The target is a PPIC-type PPIASE domain protein from Clostridia.

Target sequence: MERKVLATINGREISNIDLDNAVKSMHPQQQMRFQSEEGKKRLLEDLVNQELFYLEAKDNKVDETEEFKALMEQVTINMLKQHALNQLFMAAMPTEEEAKAYYDEHQDEFKVDEMAKARHILIKAENEDEFAAAEARAKEIAEEIKAGEKTFEQAAIDYSDCPSNMQGGDLGLFGKGQMVPEFEEAVFSMNEGELSEPVKTSFGYHLIKVEERHKAGVSKFEEVKDEILGKLAQLKQLKAYEDKVAELREKYASAYTLND

Starting minibinder: SPRARRQRRRLRRRLRRVLRAAGADDELERMADRIIDDISDDQLPAAGFLPGTLRAAAANSGVDLRDVLQQFQAFLSR

Structure prediction before any mutation:
């Protein structure tokens, strides 16, 4: 953006860059008000008005009062504290090489277990007669699906007693230890795209369609790199802080007293 | 039982993770917690179908997660 002077107040210039920076410092919802030329003109007038308040404060020598000086001293102390900590933490930032070394030495932390994505249809049963009927019913439904008379999803909507029917029987992605044991055994013995025979559980009979199978493995470095960098940053900064505090406590041991 | 208490804790954790990822408010999280607390030990394994159902419903902009939780509450109450 090419700099252009928009106003001058007692030798100080307000530019189009100053206007743009003022908009950028606003809450996002308010920034929209100042995108038009009319909005920018009003903002410029406000910036000029603020300069007039600065001129009055200088004329009243506010910056020479003891109260103002004490405030500025406290600001200076706080800025020096922040600067010292920032320098320490910036020097402790991890490198990509350190992240890669961590990954190579700790691959067991990035292992992912076997997962499956599946849909199901439940025909609920509570007693011996209902189980027999549920098995027969599940077989009929399976034949409708195999014949192409209904998709699995539509059959789940129409026939399933599980509330997952609202989403076509979709159970999402899950791993071992998360589902009813008989259901889990069936899913993890099936291939992608396979439709099960009726599977008995204590709740009735299920039809299962496996949509995805995800083998156990190790996450790729690129997939976990930022996670590792964040973890290493926290560890290195904590160690840097603890080491530095110990050094400073020794260096300035005679400079402080702790009162009960 | 000790096994059932472990299963409830694991399920509660899974549900909270799903609900937070879906942007659910605290009221929905408390509702899910109550559902897990109220399930009998013998119905607890059937609650294993709930986290995936909620995730699938959250991916569909036309589905009210409260309605899903209410239907599961009825399903698990037999």
């Amino acid at each position: 953006m090419e700099r252009k002077v928009l106003a001058t107040i007692n030798g100080r210039e307000i530019s189009n860059i100053d206007l743009d920076n003022a908009v950028k410092s606003m809450h996002p919802q308010q920034q929209m008000r100042f995108q038009s030329e009319e909005g920018k003109k009003r903002l410029l007038e406000d910036l000029v008005n603020q300069e007039l308040f600065y001129l009055e404060a200088k004329d009243n020598k506010v910056d020479e009062t003891e109260e103002f000086k004490a405030l500025m001293e406290q600001v200076t102390i706080n800025m020096l504290k922040q600067h010292a900590l920032n320098q320490l933490f910036m020097a402790a930032m991890p490198t990509e090489e350190e992240a890669k070394a961590y990954y190579d030495e700790h691959q067991d932390e990035f292992k992912v277990d076997e997962m499956a994505k599946a849909r199901h249809i439940l025909i609920k049963a509570e007693n011996e007669d209902e189980f027999a009927a549920a098995e027969a019913r599940a077989k009929e439904i399976a034949e409708e699906i195999k014949a192409g008379e209904k998709t699995f999803e539509q059959a789940a909507i129409d026939y399933s007693d599980c509330p997952s029917n609202m989403q076509g029987g979709d159970l999402g992605l899950f791993g071992k230890g998360q589902m009813v044991p008989e259901f889990e055994e069936a899913v993890f013995s099936m291939n992608e795209g396979e439709l099960s025979e009726p599977v008995k559980t204590s709740f009735g009979y299920h039809l299962i369609k496996v949509e995805e199978r995800h083998k156990a493995g190790v996450s790729k470095f690129e997939e976990v790199k930022d996670e590792i960098l964040g973890k290493l940053a926290q560890l290195k900064q904590l160690k840097a802080y603890e080491d530095k505090v110990a050094e400073l406590r020794e260096k300035y041991a005679s400079a402080y007293t702790l009162n009960d | 039982s000790p096994r059932a208490r472990r299963q409830r804790r694991r399920l509660r954790r899974r549900l909270r993770r799903v609900l937070r990822a879906a942007g659910a408010d605290d009221e929905l999280e408390r509702m899910a917690d109550r559902i897990i607390d109220d399930i009998s030990d013998d119905q607890l394994p059937a609650a294993g179908f709930l986290p995936g159902t909620l995730r699938a419903a959250a991916a569909n902009s036309g589905v009210d997660l409260r309605d899903v939780l209410q239907q599961f509450q009825a399903f698990l109450s037999r």

All structures and outcomes here are computed predictions, and none has been confirmed by experiment.

## Variant 1

Q: The binder's Ala46 rests on target Phe203, its Thr53 on target Ser164, and its Phe72 on target Cys162 and Pro163. What do A46D, T53Q and F72W do?

A: Together they are predicted to be very harmful, leaving no reliable placement on the target. A charged aspartate beside Phe203's ring may be costly, though any of the edits could contribute. The start remains the working design.

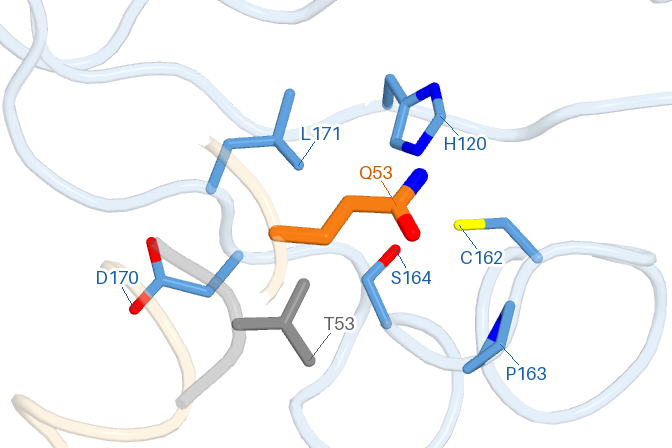
T53Q near target Pro163, Ser164 and Asp170, with the old side chain gray, the new one orange and target residues blue. Only one of the repeated predictions is pictured each time, with dashes for its possible hydrogen bonds; the text counts only contacts that most of the models share.

## Variant 2

Q: Binder Ala46 touches target Phe203, while binder Gly48 grazes target Gln178 and Met179. How do A46M and G48S fare?

A: The pair is predicted to be helpful and enters the working design. Met46 reaches target Leu122 as well as Phe203, Ser48 settles against Met179, and binder Arg14 gains a hydrogen bond to Gln178. Both larger side chains probably fill spare room, with flexible, nonpolar methionine suiting its hydrophobic neighbors.

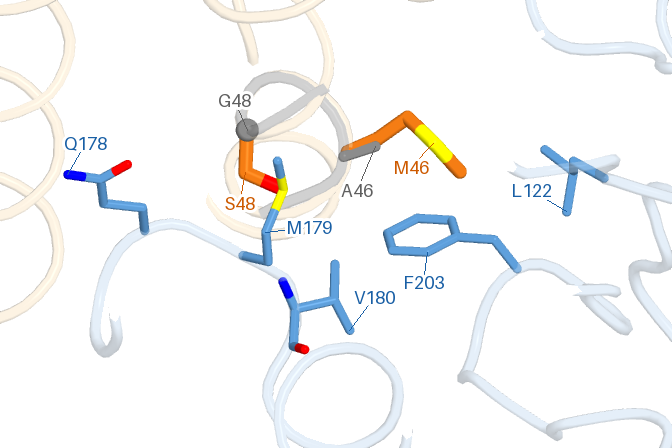
A46M and G48S with target Leu122, Gln178, Met179 and Phe203.

## Variant 3

Q: Binder Phe49 sits in a target pocket of His120, Leu171, Met179, Val180, Phe183 and His206. Binder Gly52 skims target Asp170, Leu171 and Gly172. What follows from F49Y and G52Y?

A: The prediction is very harmful, with no trustworthy pose, and both edits are dropped. A hydroxyl in a largely nonpolar pocket and a ring in place of glycine may crowd the interface.

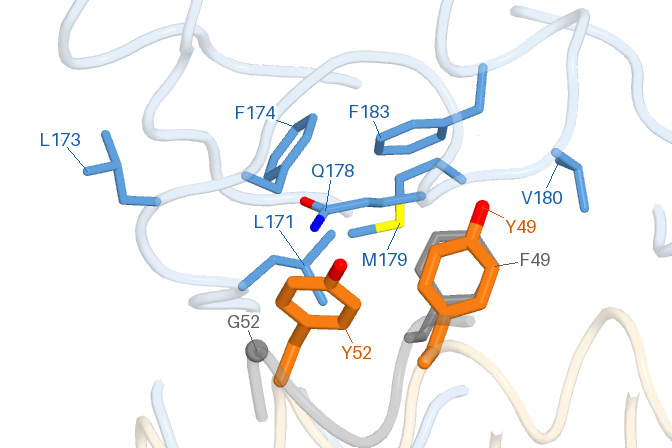
F49Y and G52Y with target Leu171, Met179, Val180 and Phe183.

## Variant 4

Q: What if the pocket edit F49Y comes instead with R78K, where the binder's terminal arginine only brushes target Glu126?

A: This is predicted to be harmful, so the working design stands. Tyr49 stays in the pocket but loses target Val180, and Lys78 makes only glancing contact with target Lys124 and Glu126. The hydroxyl seems the likelier cause, since burying a polar group is costly, but its effect is not isolated.

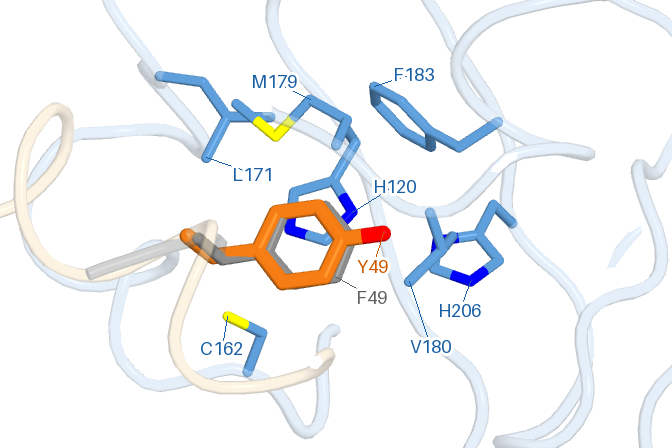
F49Y among target His120, Leu171, Met179, Val180, Phe183 and His206.

## Variant 5

Q: Binder Ala56 lies against target Asp170, and binder Gln71 against target Pro163 and Met166. What happens with A56V and Q71S?

A: They are predicted to be helpful, and both carry forward. Val56 adds target Gln167, while Ser71 keeps only Pro163. Binder Ala57 loses its packing against Gln167, and binder Arg14 gives up its recently gained hydrogen bond. Valine's broader surface may outweigh these losses, though the contacts alone do not settle it.

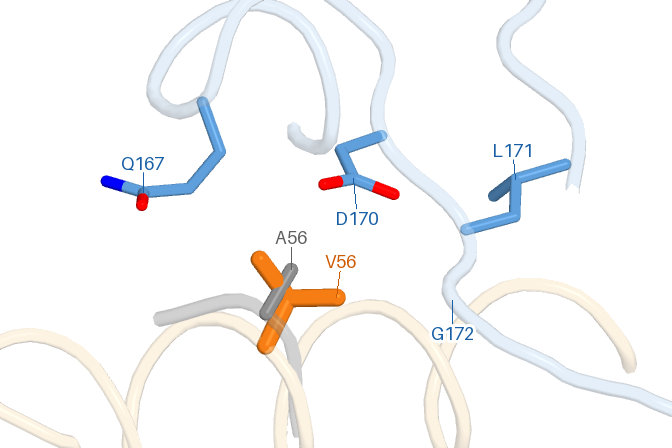
A56V beside target Gln167, Asp170 and Leu171.

## Variant 6

Q: Binder Phe75 contacts target Leu122, Lys124, Asp161, Cys162 and Pro163, whereas binder Ile39 has no lasting target contact. What is the effect of I39M and F75Y?

A: The variant is predicted to be harmful and is set aside. Met39 stays off the interface, Tyr75 loses Cys162 and Pro163, and binder Phe72 also loses Cys162. The hydroxyl may shift the ring off this patch. Binder Met46 now meets Cys162 and binder Arg78 forms a salt bridge with Asp161, apparently without compensating.

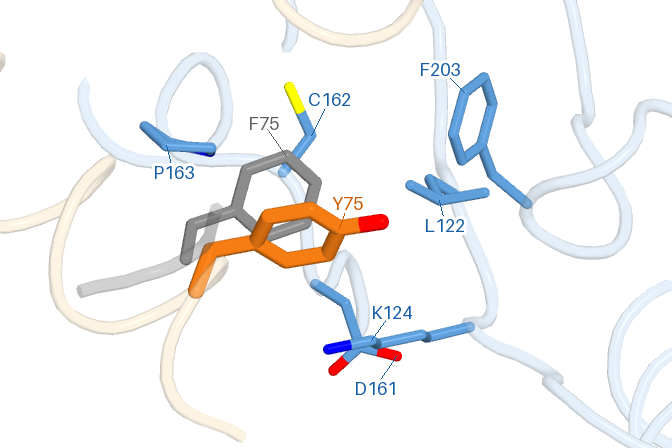
F75Y with target Leu122, Lys124, Asp161, Cys162 and Pro163.

## Variant 7

Q: Binder Gly52 just reaches target Leu171, and binder Ser61 lies in a loop without steady target contact. What about G52A and S61P?

A: These are predicted to be harmless but bring no clear gain, so neither is kept. Ala52 and binder Val56 both now lean on Leu171. There seems to be room for a methyl group, but extra contact need not improve a design.

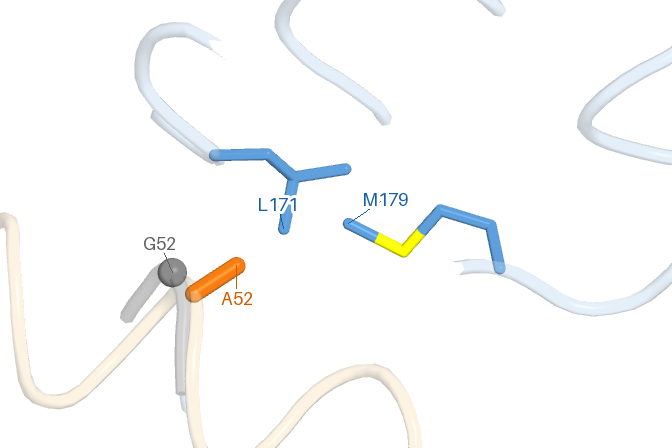
G52A near target Leu171 and Met179.

## Variant 8

Q: Binder Met46 rests on target Phe203, and the binder's loop residue Asn60 hydrogen bonds to target Gln167. How do M46Q and N60M play out?

A: They are predicted to be very harmful and are discarded. No dependable pose emerges. Plausibly both mismatch their partners: glutamine brings a polar amide to an aromatic surface, and methionine cannot replace asparagine's hydrogen bond.

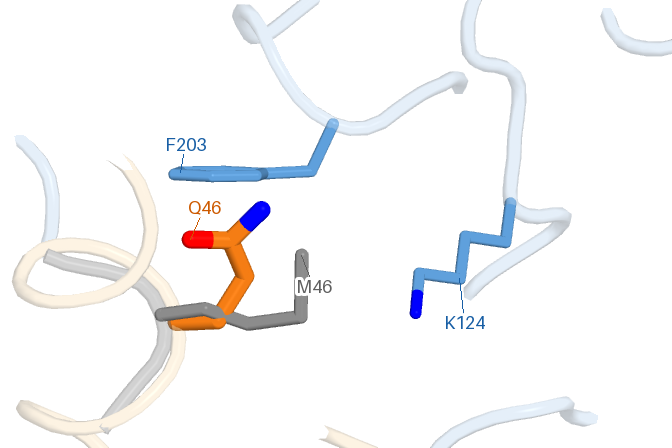
M46Q, overlaid on the earlier design's pose, near target Lys124 and Phe203.

## Variant 9

Q: With binder Phe49 in the target's pocket and binder Thr53 against target Ser164, what do F49R and T53S bring?

A: A very harmful change is predicted, with the binder's placement uncertain, and the working design is unchanged. Burying arginine's charge among hydrophobic side chains is a likelier cause than removing threonine's methyl group.

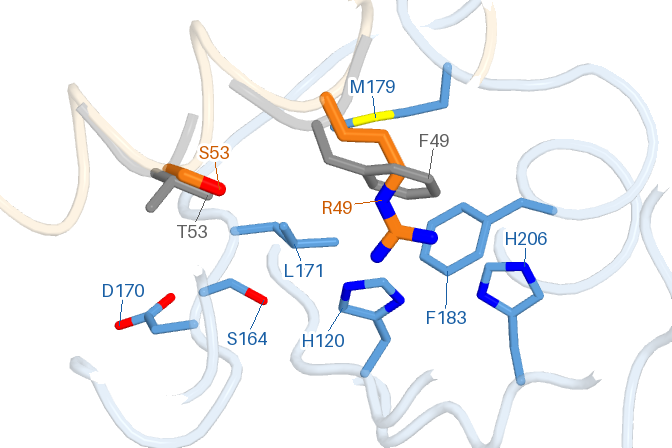
F49R and T53S, overlaid on the earlier design's pose, with target Ser164, Leu171, Met179 and Phe183.

## Variant 10

Q: Binder Arg14 hydrogen bonds to the backbone of target Gln178, binder Met46 touches target Phe203, and binder Phe75 covers the target patch around Leu122 and Pro163. What comes of R14K, M46W and F75A?

A: The set is predicted to be very harmful and is not kept. Lys14 hardly reaches Gln178, and Ala75 retains only a backbone hydrogen bond to target Lys124. Trp46 spreads onto target Leu122, Cys162 and Pro163, but binder Pro45 loses Phe203 and binder Phe49 loses target Val180. Despite some gains elsewhere, tryptophan may disturb its neighbors more than it makes up for the missing ring.

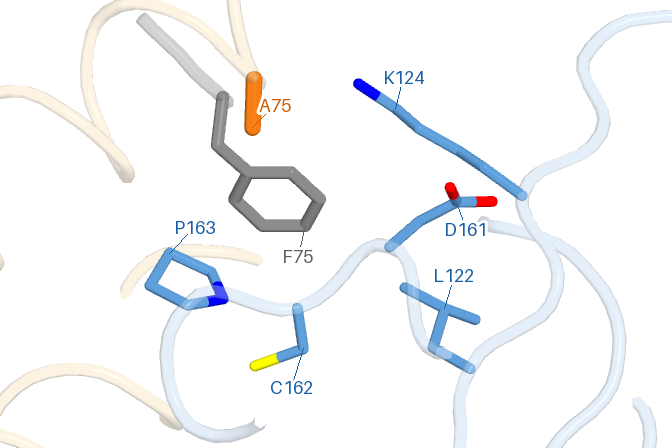
F75A with target Leu122, Lys124, Asp161, Cys162 and Pro163.

## Variant 11

Q: Binder Pro2 has no steady target contact, binder Thr53 meets target Ser164, and binder Phe72 meets target Cys162 and Pro163. How do P2R, T53H and F72W fare?

A: Predicted to be helpful, all three join the working design. His53 keeps Ser164 and adds packing and a hydrogen bond with target Gln167. Trp72 keeps the same partners, Arg2 stays off the interface, and binder Phe75 loses its backbone hydrogen bond to target Lys124. Histidine's reach to the glutamine amide is the most plausible gain.

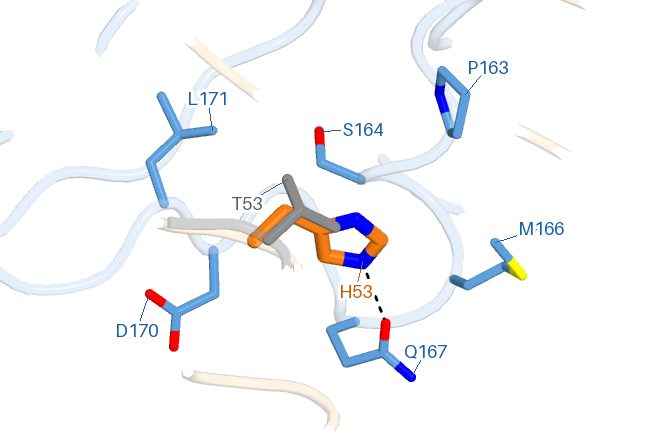
T53H near target Pro163, Ser164 and Gln167.

## Variant 12

Q: Binder Asp38 and Asp67 make no consistent target contact, and binder Gln43 grazes target Phe203. What do D38L, Q43R and D67P do?

A: They are predicted to be very harmful, give no credible pose and are dropped. The old contacts do not explain this. Proline may disrupt the binder's fourth helix, which carries Trp72 and Phe75.

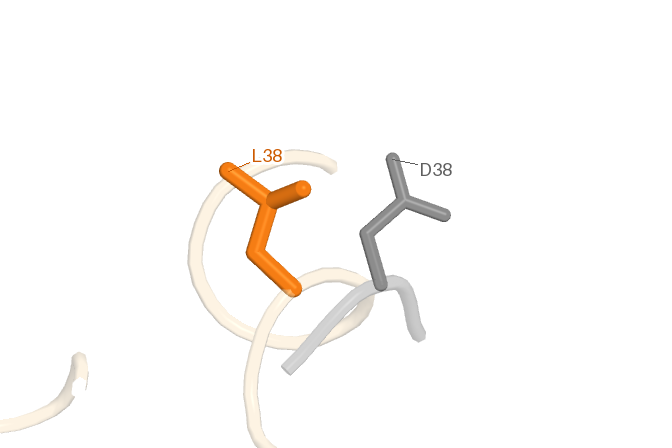
D38L, overlaid on the earlier design's pose, with no target residue close enough to draw.

## Variant 13

Q: Binder His53 engages target Ser164 and Gln167, binder Gln43 brushes target Phe203, and binder Asp33 has no steady partner on the target. What happens with D33E, Q43K and H53T?

A: The combination is predicted to be harmful, so the working design stays. Thr53 keeps Ser164 but loses Gln167, and binder Phe75 loses target Asp161. Contacts at positions 33 and 43 are unchanged, which supports the inference that histidine's hydrogen bond matters.

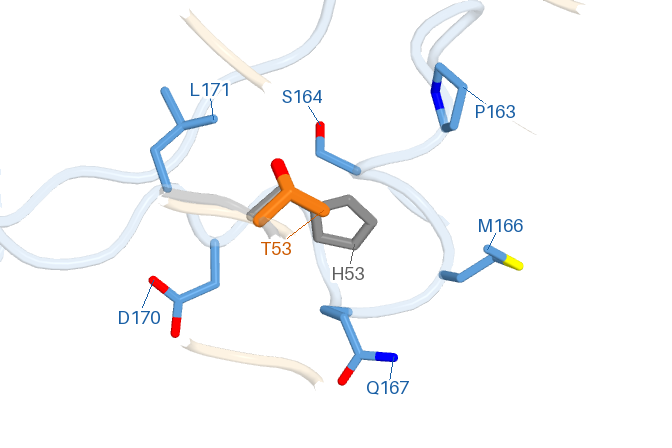
H53T beside target Ser164, Met166 and Gln167.

## Variant 14

Q: Binder His53 hydrogen bonds to target Gln167, which binder Ala57 lightly touches, and binder Val68 skims target Met166. What about H53T, A57Y and V68I?

A: Here the prediction is very harmful, with no reliable pose, and nothing carries forward. Beyond the loss of histidine, a bulky tyrosine may not fit beside Gln167.

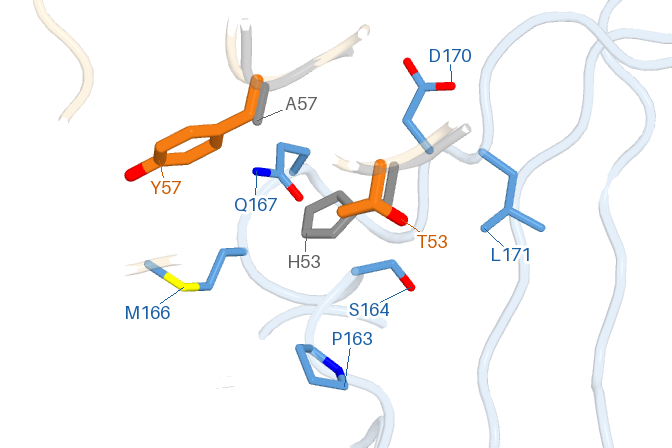
H53T and A57Y with target Ser164, Met166, Gln167 and Asp170.

## Variant 15

Q: Binder Phe49 fills the pocket, binder Val63 grazes target Gln167, and binder Phe75 covers the target's Pro163 patch. What follows from F49G, V63A and F75Y?

A: They are predicted to be very harmful and are rejected. The binder cannot be placed with confidence, probably because glycine empties the pocket, though Tyr75 may contribute.

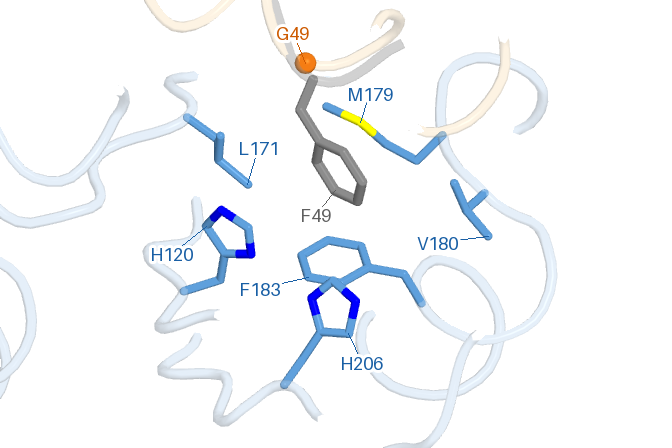
F49G, overlaid on the earlier design's pose, among target His120, Leu171, Met179 and Phe183.

## What this target wants

The best design is variant 11, which carries P2R, A46M, G48S, T53H, A56V, Q71S and F72W. It is predicted to be far better than the start, with a confidently modelled interface.

Final sequence: SRRARRQRRRLRRRLRRVLRAAGADDELERMADRIIDDISDDQLPMASFLPGHLRVAAANSGVDLRDVLQSWQAFLSR

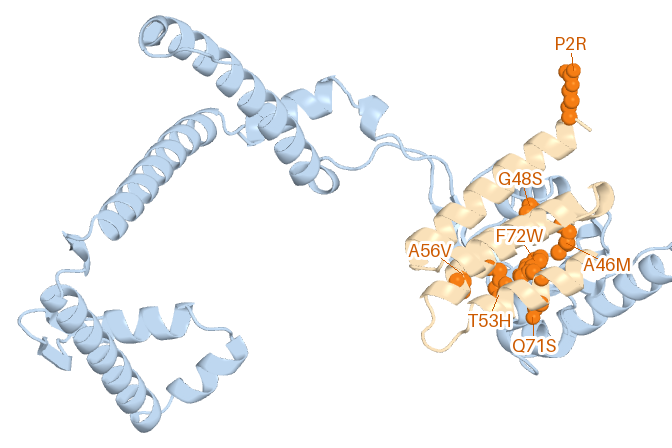
The final complex, with the target pale blue, the binder pale orange and side chains that differ from the start as orange spheres.

The predictions favor an interface carried by the binder's third and fourth helices, with phenylalanine at 49 in the pocket around target Met179 and Phe183, and at 75 on the patch around target Leu122 and Pro163. They also favor methionine at binder position 46 against target Phe203, and accommodate either phenylalanine or tryptophan at 72 over target Cys162 and Pro163.

Around these anchors, the preferred binder has His53 hydrogen bonding to target Gln167, Arg14 reaching the backbone of target Gln178, and compact side chains at 48, 52, 56, 57 and 71.

Because the edits came in groups, each preference is an inference. With that caution, the predictions argue against polar residues at binder position 46, a hydroxyl, charge or cavity at 49, tyrosine or alanine at 75, large rings at 52 or 57, and proline at 67.